Scientist: A lysine on one helix of the target, a bacterial DUF4242 domain-containing protein, offers a positive charge to our nanobody.

The target sequence is: MPRYVVERDLPDAGKLSSSDLQGISQKSCDVLEQLGPKVQWVESYVTDDKVYCVYISPDETLIRKHAELGEFPVTSIKEVKTIIDPTTAE

The starting nanobody, numbered sequentially rather than by an antibody scheme, is: EVQLVESGGGLVQAGESLRLSCAASGSTSDIIEMGWYRQPPGKQREGVAAIYSSGFKMYAESVKGRFAISKANAKNTVYLQMNSLRPEDTAVYYCKVLIDKKSYWGQGTQVTVSS

The two are predicted to dock like this:
Amino acid sequence: MPRYVVERDLPDAGKLSSSDLQGISQKSCDVLEQLGPKVQWVESYVTDDKVYCVYISPDETLIRKHAELGEFPVTSIKEVKTIIDPTTAE
Amino acid sequence: EVQLVESGGGLVQAGESLRLSCAASGSTSDIIEMGWYRQPPGKQREGVAAIYSSGFKMYAESVKGRFAISKANAKNTVYLQMNSLRPEDTAVYYCKVLIDKKSYWGQGTQVTVSS
């Protein structure tokens, strides 16, 4: 099943408190429960003003619907073609 | 048990403003998120605005710059100021509150914007 990286512009995301992040995460989980088991949230990387979210999904449509239902901004959605790490150099 | 009471809906003309309010009562310690959703006629419910415990705010793109969310912590009340209303803003508006891992929903208030 394809993997996607979603870029989100969220000014001051790096200043979100643990409680804020808990609430945002719970909203994401509630929406995912509503969408069903085909879309899976893997993890998100929170930076100063951007969040990069990783999903496993059959297509981009469910990822956009998740964002729509949860009020999550979407700057771009990119399908991961391959993953590399230090072992790739061997 | 948590109860949510929405008020402030109604019929207005395009370009006018409304202010919605939602008061939470009952077991309301440690509210994590307060927010507004809407369900337009014949469409699925969509997020409008949310405010988190620190005051951080999120808005749907379609309402950015026109709507403003705020809260009064002492009253456990969230407000939605809706300016420059458009006919496409017509919907039933629902209040939502997140406490612990449970979401609580209001009964909904109708907002109708005529052209």

Colleague: That is the target's Lys27, paired with the binder's Glu33. All structures and binding effects here come from prediction, not laboratory measurement.

Scientist: Is the binder replacement L98I an improvement or a regression?

Colleague: Neither; it is predicted to perform on par, so the starting design remains the current lead. In CDR3, either isomer rests against the target's Gly23 and Gln26.

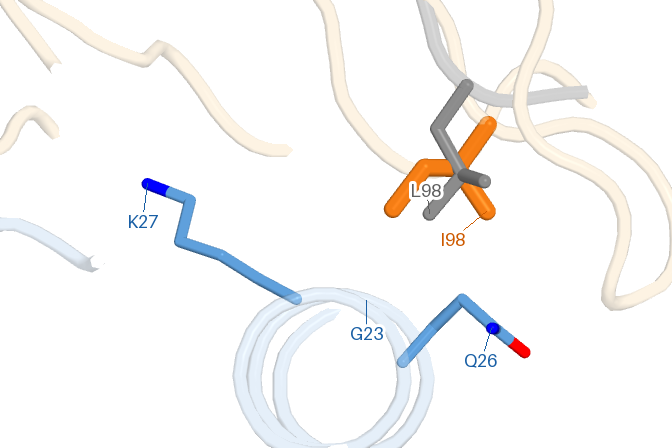
L98I beside target Gly23, Gln26 and Lys27, with the old side chain gray, the new one orange and target residues blue. These views use one predicted model apiece and draw its polar contacts as dashes; some don't hold up in repeat predictions, and the text doesn't count them.

Scientist: Does S54H with K101T make a stronger or weaker binder?

Colleague: A weaker one, by prediction. Ser54 in CDR2 hydrogen-bonds to the target's Asp20, while Lys101 in CDR3 grazes its Gln26. The candidate has no reliable placement. Histidine may fit poorly where serine's small hydroxyl sits, but either replacement could be responsible.

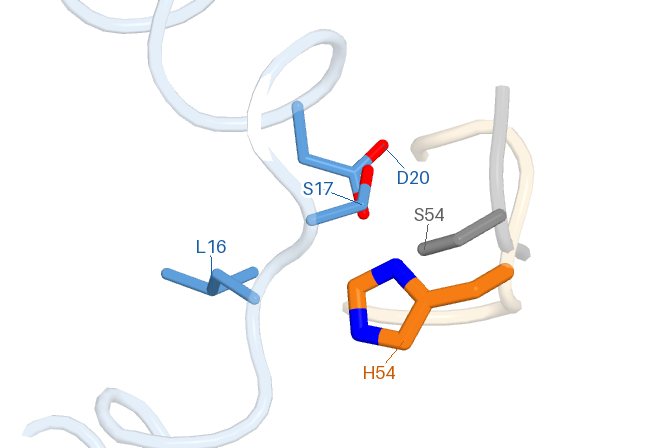
S54H near target Leu16, Ser17 and Asp20.

Scientist: True or false: K102R would cost some binding.

Colleague: False; predicted binding is retained, without gain. Neither side chain at this CDR3 position touches the target consistently, and Lys102 stays.

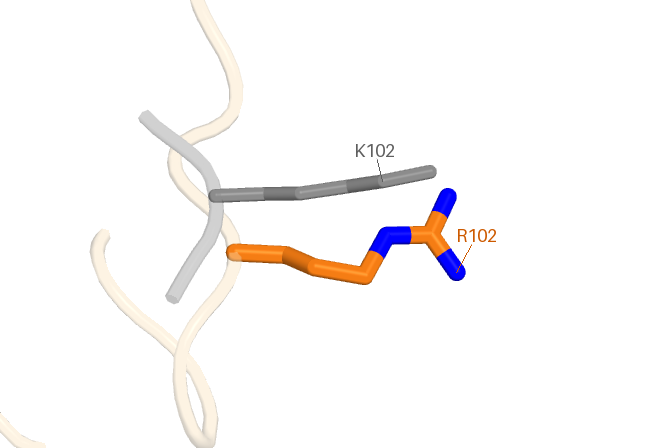
K102R, with no target residue close enough to draw.

Scientist: How does binding shift, if at all, with F56H and L98E?

Colleague: Sharply downward in the prediction. Phe56 in CDR2 lies against the target's Leu10, Asp12 and Leu16, and Leu98 against its helix. Both become more polar, plausibly spoiling hydrophobic contact, though no dependable pose emerges to show how.

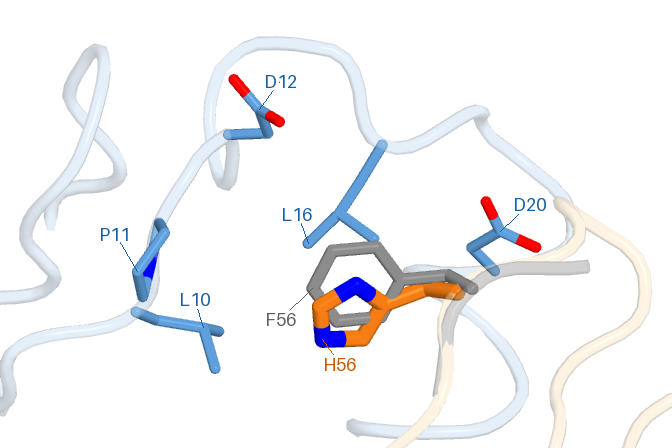
F56H laid onto the earlier pose, near target Leu10, Asp12 and Leu16.

Scientist: Would S53L be worth keeping?

Colleague: Not especially; computed binding barely changes, so Ser53 stays. This CDR2 serine hydrogen-bonds to the target's Ser19 and Asp20. Leucine reaches Asp20 through its backbone, suggesting the hydroxyl is dispensable.

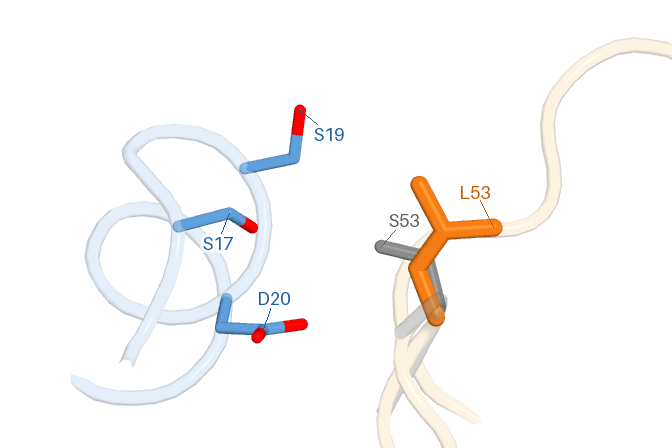
S53L beside target Ser19 and Asp20.

Scientist: Does F56Y with L98I hurt or help?

Colleague: It helps, as modelled, and becomes the current lead. Tyr56 keeps contact with the target's Leu10 and Leu16 and adds a hydrogen bond to its Pro11 backbone. Ile98 now meets target Gln26 and Lys27, while binder Met58 leaves target Phe72. Since L98I alone is neutral, tyrosine probably supplies the gain, adding a hydroxyl without surrendering the ring.

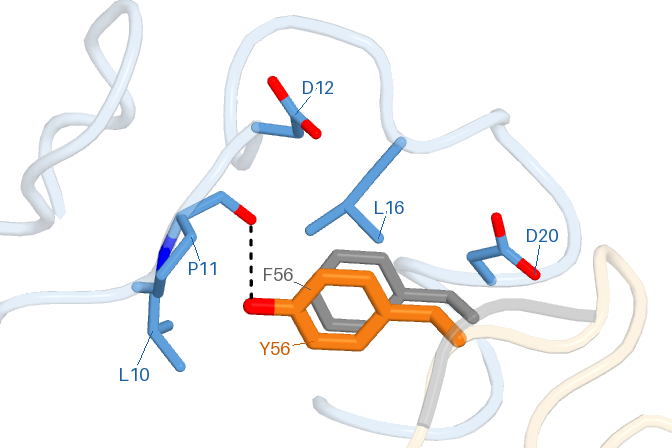
F56Y among target Leu10, Pro11 and Leu16.

Scientist: Is Y52E with M58I an improvement or a regression?

Colleague: A large predicted regression. In CDR2, Tyr52 covers the target's Asp20, Gly23 and Ile24 and hydrogen-bonds to Lys27; Met58 touches its Leu10 and Ile24. The candidate finds no convincing pose. Glutamate near Asp20 could be repelled, but the two replacements cannot be separated.

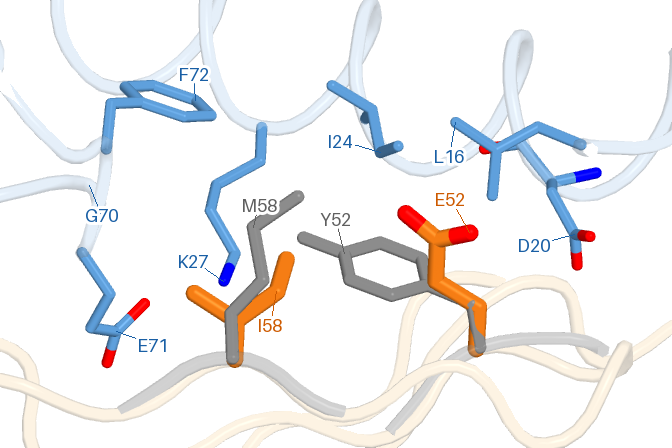
Y52E and M58I laid onto the earlier pose, near target Asp20, Ile24, Lys27 and Phe72.

Scientist: Does I32L give a stronger or weaker binder?

Colleague: A stronger one, computationally, and it takes over as the current lead. Both isomers in CDR1 touch the target's Gln22 and Gly23. Elsewhere, framework Tyr37 gains a hydrogen bond to the target's Leu69 backbone, Met58 regains target Phe72, and Tyr52 leaves target Asp20. Leucine's different branching may seat the whole binder better.

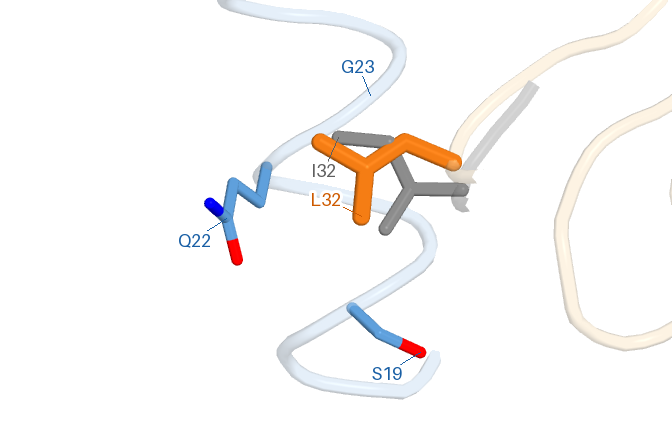
I32L beside target Gln22 and Gly23.

Scientist: True or false: L32W with A50L would cost some binding.

Colleague: True, much predicted binding is lost. Leu32 sits against the target helix, and Ala50 in CDR2 just brushes target Lys27 and Glu71. Enlarging both may crowd the interface, although the placement is too uncertain to tell.

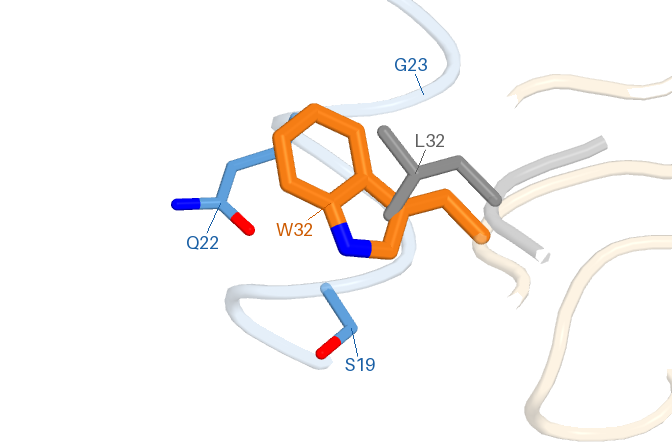
L32W near target Ser19, Gln22 and Gly23.

Scientist: How does binding shift with E33Q and Y56F?

Colleague: Downward, the prediction says. Neutral Gln33 in CDR1 cannot form glutamate's salt bridge with target Lys27, and Phe56 lacks the hydroxyl that bonds to target Pro11. Either loss could matter, and a new salt bridge from binder Lys96 to target Asp30 does not compensate.

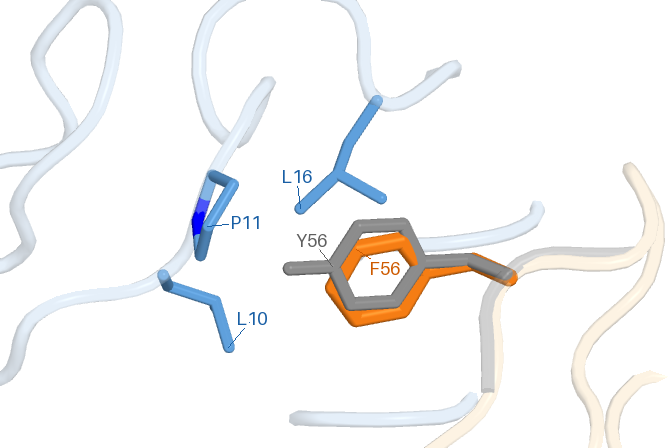
Y56F beside target Leu10, Pro11 and Leu16.

Scientist: Would Y52N be worth keeping?

Colleague: No, predicted binding declines steeply, and no trustworthy pose remains. Tyr52 lies over the target's Gly23 and Ile24. Glycine has no side chain, leaving room for a broad ring that little asparagine probably cannot fill.

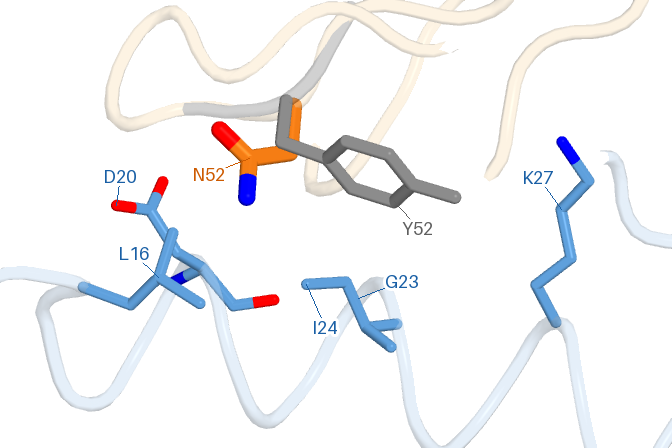
Y52N laid onto the earlier pose, near target Gly23, Ile24 and Lys27.

Scientist: Does Y52M hurt or help?

Colleague: It hurts badly in the model. Methionine keeps the target's Ile24 and reaches Asp20, but gives up Gly23. Hydrophobicity alone seems insufficient; the flat ring may be what fits.

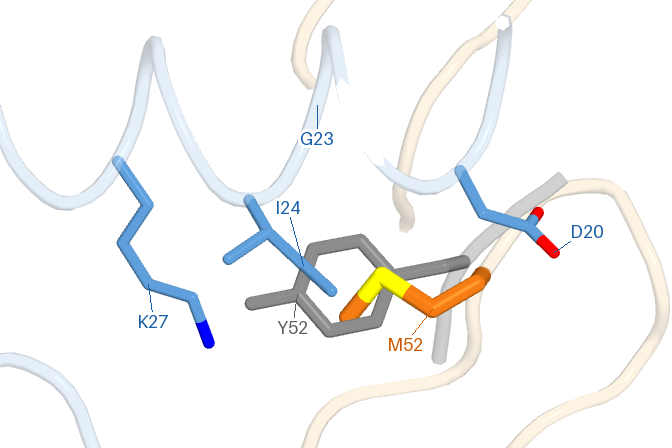
Y52M among target Asp20, Gly23 and Ile24.

Scientist: Is E33D an improvement or a regression?

Colleague: A severe regression, as computed. Aspartate keeps the charge but is one carbon shorter, and the salt bridge with target Lys27 dwindles to a glancing contact. Binder Leu32 also loses target Gly23. Reach apparently matters alongside charge.

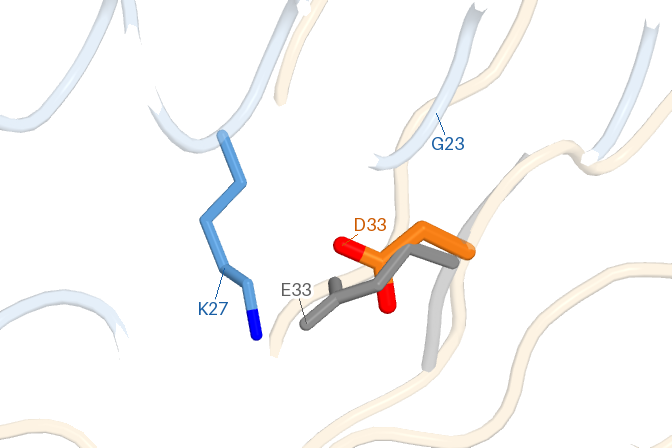
E33D near target Gly23 and Lys27.

Scientist: Does L32N with S53R make a stronger or weaker binder?

Colleague: A much weaker one, by prediction. Asn32 trades leucine's contact with target Gln22 and Gly23 for a hydrogen bond to Gln26. Arg53 only skims target Ser19 and Asp20, where serine makes hydrogen bonds. Both changes may contribute.

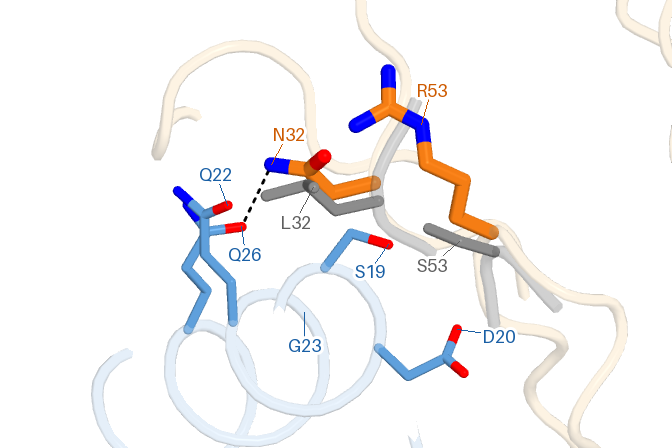
L32N and S53R along target Ser19, Asp20, Gln22, Gly23 and Gln26.

Scientist: True or false: Y59V would cost some binding.

Colleague: False; modelled binding holds level, and the current lead stands. Tyr59 in CDR2 hardly reaches the target's Glu71 and valine makes no lasting contact, so little seems at stake.

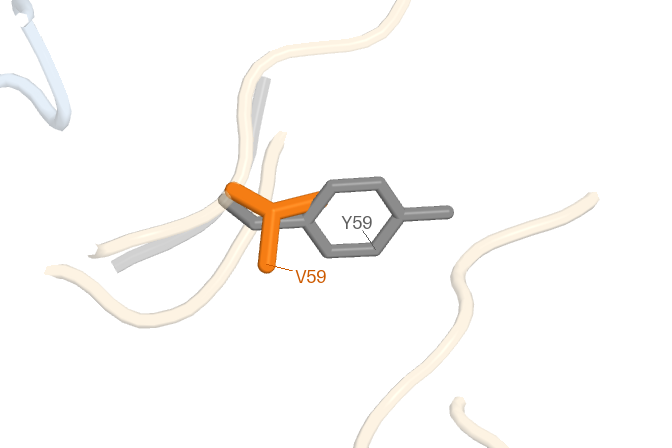
Y59V, with no target residue near enough to draw.

Scientist: How does binding shift with Y56V and K101L?

Colleague: Far downward, as predicted. Val56 still meets the target's Leu10 and Leu16 but loses the Pro11 hydrogen bond, and position 101 moves from target Gln26 to Gln22. The binder shifts, pulling Leu32 off target Gln22 and Gly23. Losing the ring may contribute, but neither replacement is isolated.

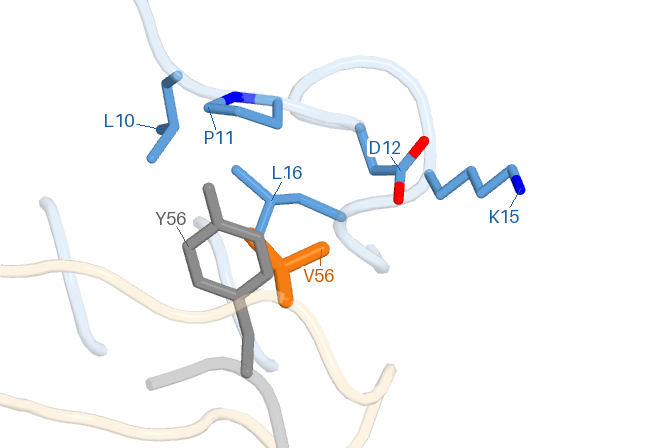
Y56V near target Leu10, Pro11, Lys15 and Leu16.

Scientist: Would L32K with Y56F be worth keeping?

Colleague: No, expected binding declines. Lys32 hydrogen-bonds to the target's Ser19 and Gln22 but leaves Gly23, while Phe56 drops the bond to target Pro11. The new polar contacts apparently fail to repay those losses.

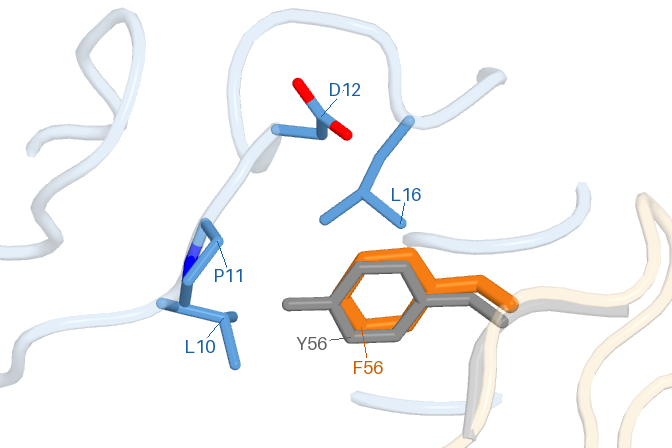
Y56F near target Leu10, Pro11, Asp12 and Leu16.

Scientist: Does L32S hurt or help?

Colleague: It hurts predicted binding greatly. Serine touches the target's Ser19 and hydrogen-bonds to Gln22, but loses Gly23, and binder Tyr37 releases target Leu69. A small polar group seems a poor substitute for leucine's nonpolar bulk.

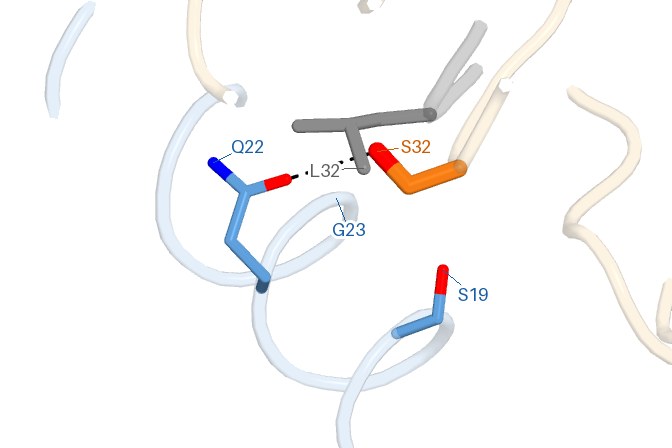
L32S beside target Ser19, Gln22 and Gly23.

Scientist: Is L32F an improvement or a regression?

Colleague: A predicted regression. The ring rests against the target's Ser19 and Gln22, away from Gly23. Phenylalanine is hydrophobic too, so shape probably matters here as well.

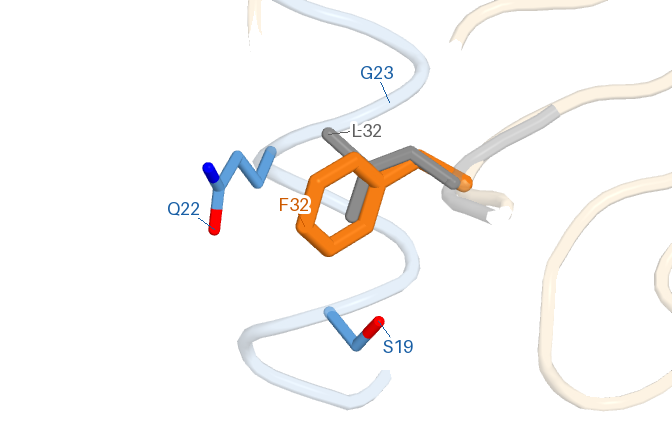
L32F near target Ser19, Gln22 and Gly23.

Scientist: Which design is best overall?

Colleague: The one carrying I32L, F56Y and L98I. It is predicted to bind far better than the start, with moderate confidence in its interface.

Its sequence is: EVQLVESGGGLVQAGESLRLSCAASGSTSDILEMGWYRQPPGKQREGVAAIYSSGYKMYAESVKGRFAISKANAKNTVYLQMNSLRPEDTAVYYCKVIIDKKSYWGQGTQVTVSS

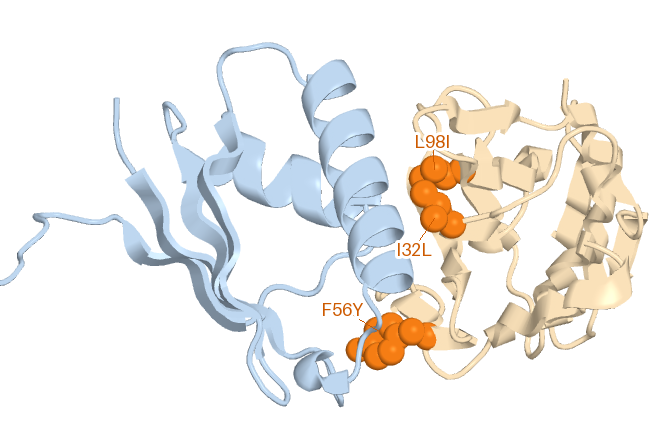
The final complex, target pale blue and binder pale orange, with side chains that differ from the start as orange spheres.

Scientist: What does this target want from a binder?

Colleague: The predictions favor close cover of the target's Gly23, with leucine at binder position 32 and tyrosine's ring at 52. They favor glutamate at 33, long enough to reach target Lys27, and tyrosine at 56, lying against target Leu10 and Leu16 while bonding to the Pro11 backbone. Binder Ser54 at target Asp20, Met58 at target Phe72 and framework hydrogen bonds to target Leu69 and Glu71 complete the modelled grip, though their individual worth is untested.

Position 98 accepts leucine or isoleucine, and 53, 59 and 102 tolerate the single replacements tried. The predictions argue against removing the ring at 52, shortening the acid at 33, or putting a small polar or aromatic side chain at 32.